# Nanobody design against YsxB-like protein, change by change

The target is YsxB-like protein: MIDITVRKDRLTVSGHAGYAASGEDIICAAVTALSITLFKSLTDLTEDKIEYDVQPGWVDVKYRDLSEKAKALVDSFFIGICLVADEFPGYIRIL

Starting nanobody, numbered sequentially along the chain: DVQLQASGGGSVQAGGSLRLSCVASQNLDDDVVMGWYRQVPGSQRERVALIYLDVAVSAGSVEGRFTISRDNAKNSIYLQMNNLKPEDSAVYYCRADDEDPYWGQGTQVTVSS

Computed backbone of the complex, before any changes:
């Protein structure tokens, strides 16, 4: 189970899908790609102050007073997570 | 703490429409994730639609039929449910994700064949 929290000033991704064996878990790969793209995009495309911590099975992104560009990037992540959750019911929980 | 009150459920024939309302006890910013979930007895609650910042997303099972919306002036979200099917029968719950997740009391939707 992957747990996603999206809050006013913080976003977290934790856990593992358990869909397939390590190295073959397409759900974990998709969520990782979305997460990495989000914090890289926030860093490269915006001037927002972003604090992030990336660990195996844990992503934590902290932000404050998002610019309009940063809001769009966070919305894009949110759309992506919902699409993956719809495709693979029971592996992603949005908390 | 946020308190949520859901309303607008009822009985309707297949193909009909309903509009659910959820009123929050305090003003919520656009960066609070809000949404609708539904539950059939014996099953887990399933996501129906979420709204966050400038984006509303409906679950694939109701895409094109259900639309979530927000009215900040009324501290409310809505679920417009069109072309209802018997499998849409469930208790519908609204939810807000402020610092913690908060659930409303459910409202029953019953769709007859």
């Amino acid at each position: 189970m992957i747990d996603i929290t999206v809050r006013k000033d913080r976003l977290t991704v934790s856990g593992h899908a358990g869909y397939a064996a390590s190295g073959e878990d397409i759900i974990c790969a998709a969520v990782t790609a979305l997460s990495i793209t989000l914090f890289k995009s926030l860093t490269d495309l915006t001037e927002d102050k972003i604090e992030y911590d990336v660990q195996p099975g844990w992503v934590d992104v902290k932000y404050r007073d998002l610019s309009e560009k940063a809001k769009a990037l966070v919305d894009s992540f949110f759309i992506g997570i919902c699409l993956v959750a719809d495709e693979f019911p029971g592996y992603i929980r949005i908390l | 703490d946020v308190q949520l009150q859901a309303s607008g459920g009822g009985s309707v024939q297949a193909g009909g429409s309903l509009r659910l309302s959820c009123v929050a006890s305090q003003n919520l910013d656009d960066d609070v994730v809000m949404g609708w979930y539904r539950q059939v007895p014996g099953s887990q609650r399933e996501r129906v639609a979420l709204i966050y910042l400038d984006v509303a997303v409906s679950a694939g099972s109701v895409e094109g039929r259900f639309t979530i919306s927000r009215d900040n002036a009324k501290n409310s979200i809505y679920l417009q449910m069109n072309n209802l099917k018997p499998e849409d029968s469930a208790v519908y719950y609204c939810r807000a994700d402020d610092e913690d997740p908060y659930w409303g009391q459910g409202t029953q939707v019953t769709v007859s064949s």

Every structure and outcome here is predicted, and nothing comes from binding measurements.

## Isoleucine for Asp29, lysine for Leu53

The binder gets isoleucine in place of Asp29 and lysine in place of Leu53. Asp29 forms a salt bridge with target Lys8, while Leu53 rests against target Lys71, Val74 and Asp75. The predicted verdict is greatly reduced binding, so the starting design remains the baseline. The variant cannot be placed reliably, but losing a charge pair and putting lysine near Lys71 could both hurt.

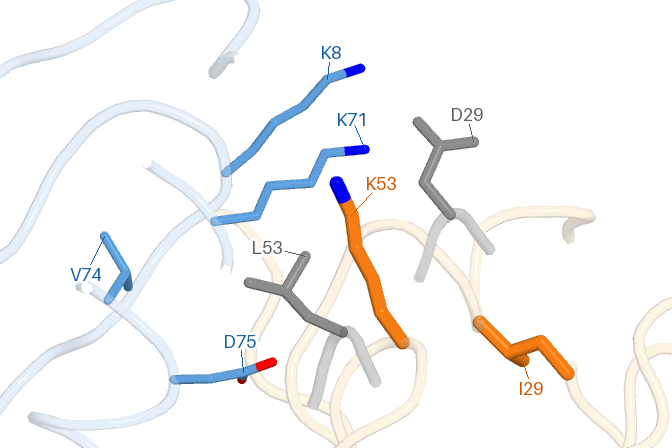
Ile29 and Lys53 overlaid on the earlier pose near target Lys8, Lys71, Val74 and Asp75, with old side chains gray, new ones orange and target residues blue. These views use one predicted model apiece and draw its polar contacts as dashes; the text counts only contacts that most of the models share.

## Arginine for Tyr52, serine for Leu53

Arginine goes in place of Tyr52, which contacts target Val6, Val74 and Phe78, and serine in place of Leu53, beside target Lys71, Val74 and Asp75. These changes leave predicted affinity about level and are not kept. Arg52 gives up Val6 but pairs with Asp75, Ser53 only grazes Asp75, and binder Asp54 loses its close acidic neighbors. Better electrostatics may offset poorer packing.

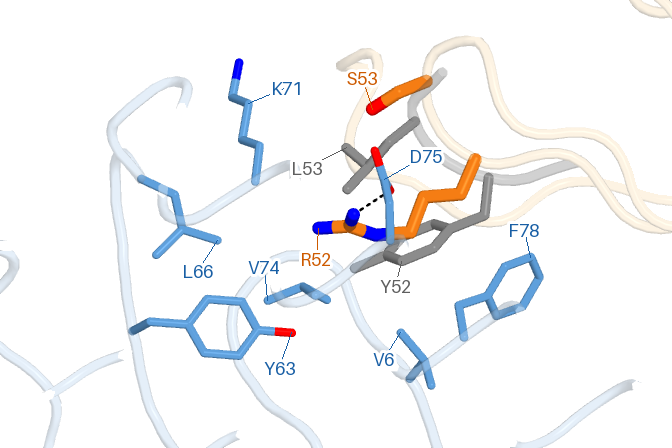
Arg52 and Ser53 with target Val6, Lys71, Val74, Asp75 and Phe78.

## Alanine for Leu50

This variant has alanine in place of Leu50, a CDR2 residue lying against target Phe78. It is expected to bind worse and is dropped. Its position is uncertain, though a methyl group plausibly covers less of that ring.

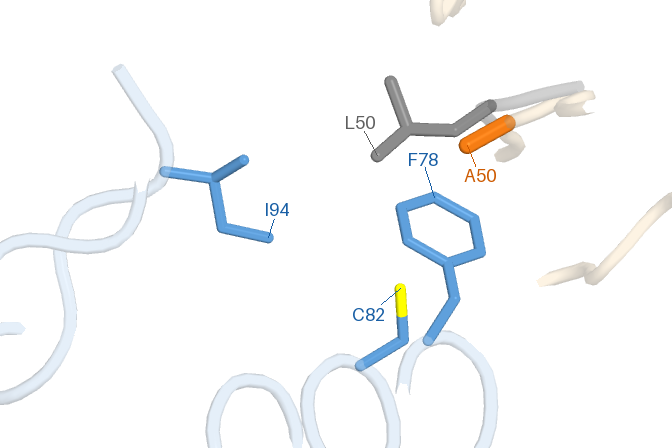
The Ala50 change with target Phe78, Cys82 and Ile94.

## Tryptophan for Tyr52, isoleucine for Asp54

Here we have tryptophan in place of Tyr52 and isoleucine in place of Asp54. Tyr52 covers target Val6, Val74 and Phe78; Asp54 lies near target Glu68 and makes a backbone hydrogen bond to Asp75. The computed verdict is reduced binding, and the baseline stands. No dependable structure emerges; tryptophan may be too bulky, but either change could be responsible.

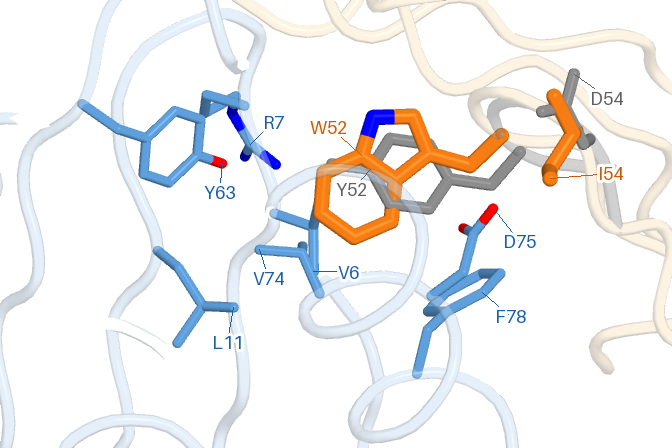
Trp52 and Ile54 with target Val6, Tyr63, Val74, Asp75 and Phe78.

## Glutamate for Asp97

CDR3 takes glutamate in place of Asp97, the salt-bridge partner of target Arg7. The change does not appreciably alter predicted affinity and is left out. Glu97 trades the bridge for a backbone hydrogen bond to Arg7 and contact with target Leu95, perhaps an even exchange.

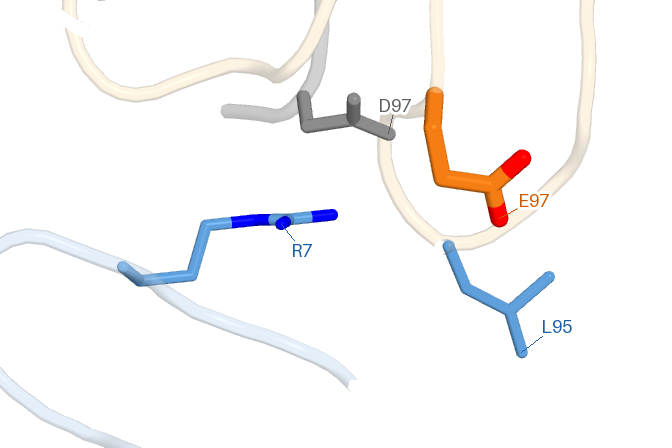
The Glu97 change with target Arg7 and Leu95.

## Serine for Asp31

CDR1 takes serine in place of Asp31, which leans on target Lys8. The variant is predicted to bind better and becomes the baseline. Serine touches the same lysine, so the contacts don't explain the gain.

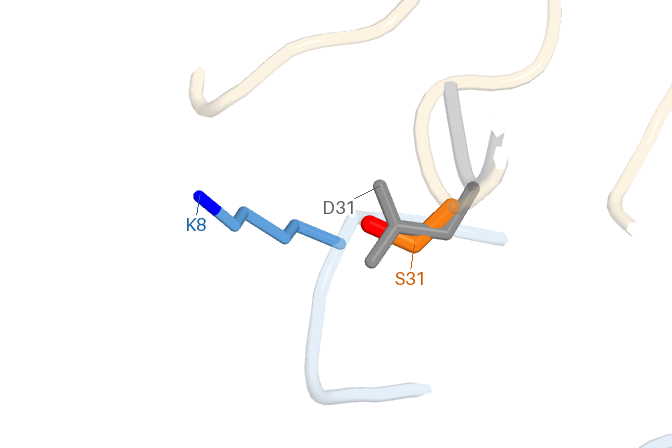
The Ser31 change with target Lys8.

## Phenylalanine for Leu50

Phenylalanine goes in place of Leu50, next to target Phe78. The modelled verdict is sharply reduced binding, so leucine stays. Without a trustworthy pose, crowding by the larger, rigid ring is only a guess.

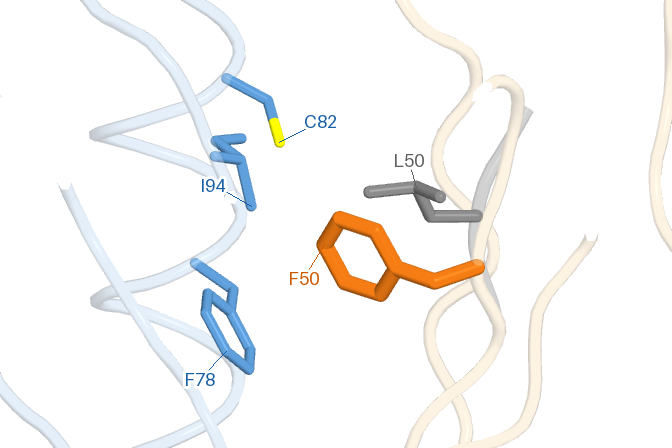
The Phe50 change with target Phe78, Cys82 and Ile94.

## Histidine for Tyr52, isoleucine for Val55

This variant has histidine in place of Tyr52 and isoleucine in place of Val55. In this baseline, Tyr52 adds a hydrogen bond with target Tyr63 to its hydrophobic contacts, and Val55 touches target Asp75 and Ile79. The changes decrease predicted affinity, and neither is kept.

His52 retains target Phe78 and hydrogen-bonds to Asp75, but loses Val6, Val74 and Tyr63. Ile55 keeps valine's neighbors but not its backbone bond to Asp75. Thinner hydrophobic coverage may contribute.

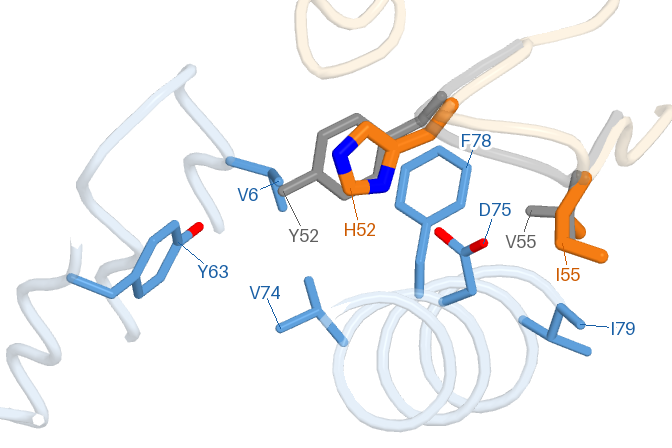
His52 and Ile55 with target Val6, Val74, Asp75, Phe78 and Ile79.

## Arginine for Tyr52

The only change is arginine in place of Tyr52, which contacts target Val6, Tyr63, Val74 and Phe78. The variant is expected to bind worse, so tyrosine stays. Arg52 keeps Val74 and bridges to target Asp75, which apparently cannot repay the lost Val6 and Phe78 packing. In the earlier variant with Ser53, arginine still reaches Phe78.

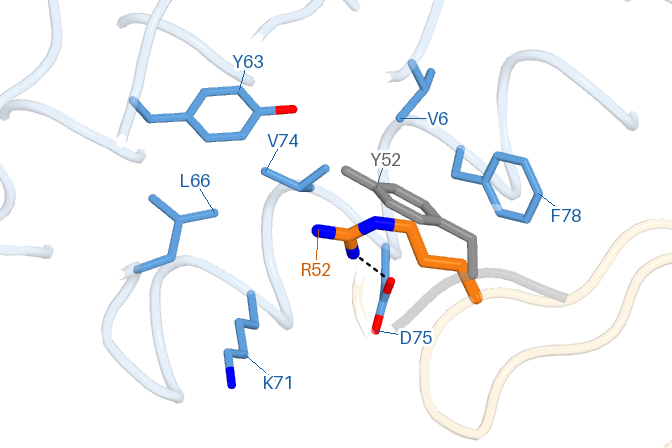
The Arg52 change with target Val6, Tyr63, Val74, Asp75 and Phe78.

## Glycine for Leu50

Glycine in place of Leu50 removes a side chain that meets target Phe78. The predicted verdict is reduced binding, and the baseline holds. Gly50 hardly reaches the ring, probably leaving a gap.

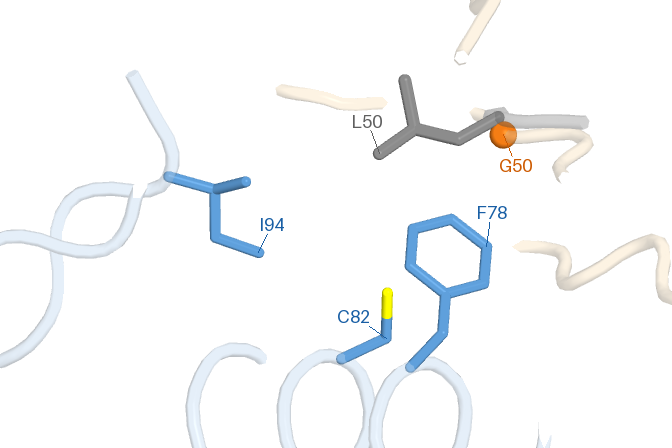
The Gly50 change with target Phe78, Cys82 and Ile94.

## Methionine for Val33, tyrosine for Leu53

Methionine goes in place of Val33, which touches target Val6 and Phe78, and tyrosine in place of Leu53, which touches target Lys71, Val74 and Asp75. Together they increase predicted affinity, and both enter the baseline.

Met33 keeps valine's partners, while Tyr53 exchanges Val74 for target Leu66. Elsewhere, binder Val55 reaches target Phe78, binder Pro101 meets target Arg7, and binder Asp98 pairs its backbone with that of target Lys8. The larger side chains may fill the interface better, though neither can be credited alone.

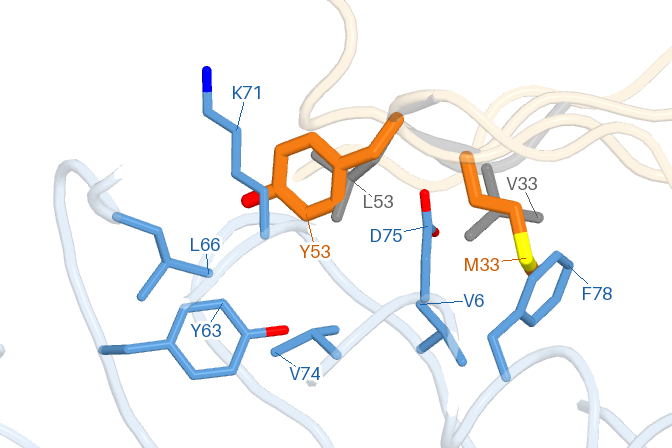
Met33 and Tyr53 with target Val6, Leu66, Lys71, Asp75 and Phe78.

## Isoleucine for Val32, aspartate for Arg95

The binder gets isoleucine in place of Val32, which just brushes target Lys8, and aspartate in place of Arg95, which sits near target Arg7 and hydrogen-bonds to the backbone of target Leu95. This variant is predicted to bind far worse and is discarded. Its placement is unreliable. Aspartate might complement Arg7, but it cannot donate arginine's hydrogen bond, and Ile32 may also be costly.

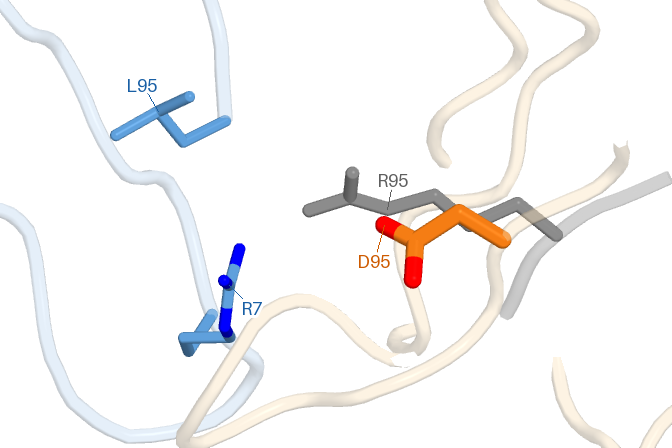
The binder's Asp95 change with target Arg7 and Leu95.

## Glutamate for Asp97, with Ser31, Met33 and Tyr53 present

Glutamate again goes in place of Asp97, which now has both a salt bridge to target Arg7 and a backbone pairing with target Lys8. The computed verdict is reduced binding, so aspartate stays. Glu97 holds the bridge but loses the pairing, and the links from binder Asp29 to Lys8 and binder Arg95 to target Leu95 also go. The extra methylene may be harder to accommodate now that CDR3 is more closely engaged.

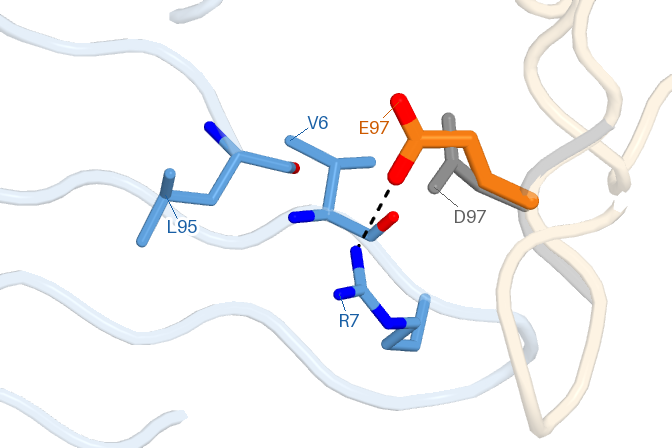
The Glu97 change with target Val6, Arg7 and Leu95.

## Lysine for Ser31

Lysine goes in place of Ser31, which in this baseline only skims target Lys8. The change leaves predicted affinity essentially unaltered and is not adopted. Lys31 finds no lasting partner, while other contacts come and go. It probably faces solvent, where its charge matters little.

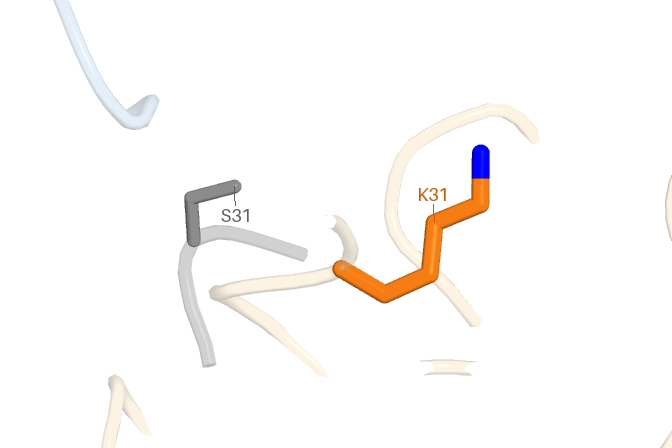
The Lys31 change, with the old binder overlaid on the new pose and no target residue near enough to draw.

## Tyrosine for Leu50, lysine for Asp54

This variant has tyrosine in place of Leu50, which sits against target Phe78 and Ile94, and lysine in place of Asp54, near target Glu68 and Asp75. It is expected to bind much worse and is dropped. Lys54 gains a salt bridge to Glu68, but Tyr50 leaves both partners for target Cys82, and binder Val55 and Val57 lose Phe78 and Cys82, respectively. Given the Phe50 result, the ring is the likelier culprit, though Lys54 is untested alone.

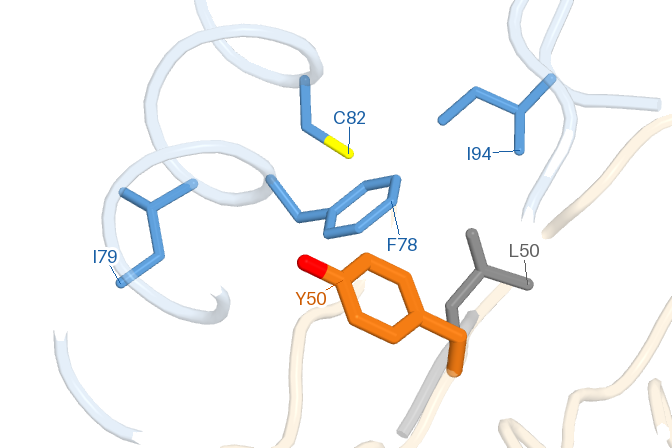
The Tyr50 change with target Phe78, Ile79, Cys82 and Ile94.

## Phenylalanine for Tyr52

Phenylalanine goes in place of Tyr52, which covers target Val6, Val74 and Phe78 and hydrogen-bonds to target Tyr63. The predicted verdict is improved binding, making this the baseline. Phe52 keeps all three hydrophobic contacts without the hydrogen bond. Burying the hydroxyl in this greasy patch may cost more than its bond returns.

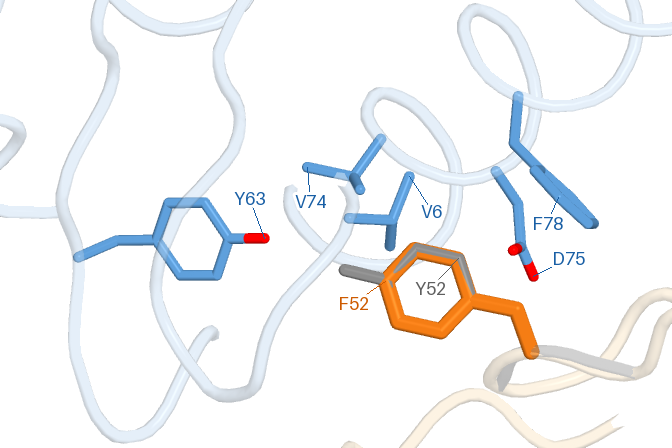
The Phe52 change with target Val6, Tyr63, Val74 and Phe78.

## Alanine for Leu50, methionine for Ala59

Alanine goes in place of Leu50, against target Phe78 and Ile94, and methionine in place of Ala59, which scarcely meets target Asp86. The pair makes little difference to predicted affinity and is not kept. Ala50 only grazes Phe78, Met59 brushes target Cys82 and Asp86, and binder Arg47 loses its salt bridge to Asp86. These contacts don't explain why alanine is tolerated here; Met59 or the altered baseline may compensate.

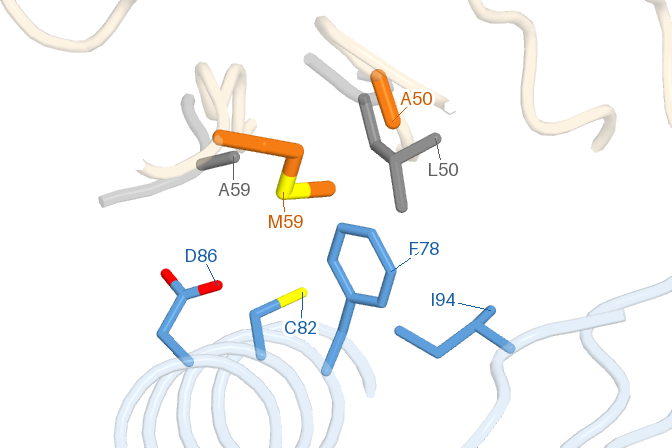
Ala50 and Met59 with target Phe78, Cys82, Asp86 and Ile94.

## The final design and what the target wants

The best design carries Ser31, Met33, Phe52 and Tyr53. It has a confidently modelled interface and is predicted to bind far better than the start.

Final sequence: DVQLQASGGGSVQAGGSLRLSCVASQNLDDSVMMGWYRQVPGSQRERVALIFYDVAVSAGSVEGRFTISRDNAKNSIYLQMNNLKPEDSAVYYCRADDEDPYWGQGTQVTVSS

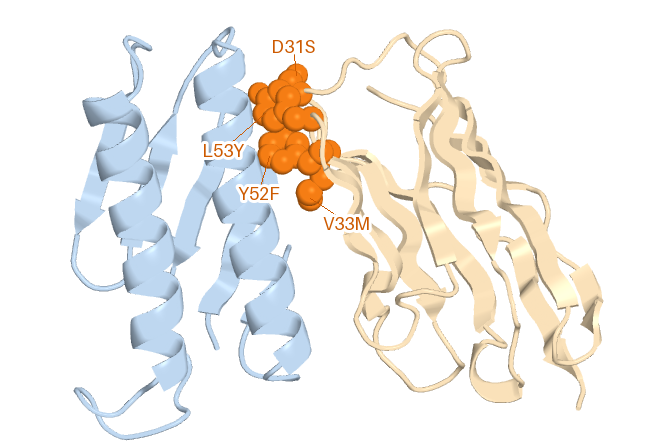
The final complex, with the target pale blue, the binder pale orange and the changed side chains as orange spheres.

The predictions favor a closely fitted hydrophobic center over target Val6, Val74 and Phe78. Phenylalanine suits binder position 52 best among the residues tried, while Met33 and Tyr53 help as a pair, extending coverage to target Leu66. Position 50 favors leucine, and binder Val55 and Val57 continue the nonpolar surface along the target helix to Ile79 and Cys82.

Around that center, the favored design keeps salt bridges from binder Asp29, Asp97 and Arg47 to target Lys8, Arg7 and Asp86, respectively. It also preserves CDR3's backbone pairing with Lys8 and the hydrogen bond from binder Arg95 to target Leu95. At binder position 31, serine beats aspartate, and lysine does about as well as serine.

The predictions argue against aromatic rings at binder position 50, shrinking that residue alone, arginine alone at 52, and lengthening Asp97 once its backbone is paired. Be wary, too, of reversing charges at binder Asp54 or Arg95 just because like charges sit nearby: both variants that do so have much weaker predicted binding, although each also carries a second change.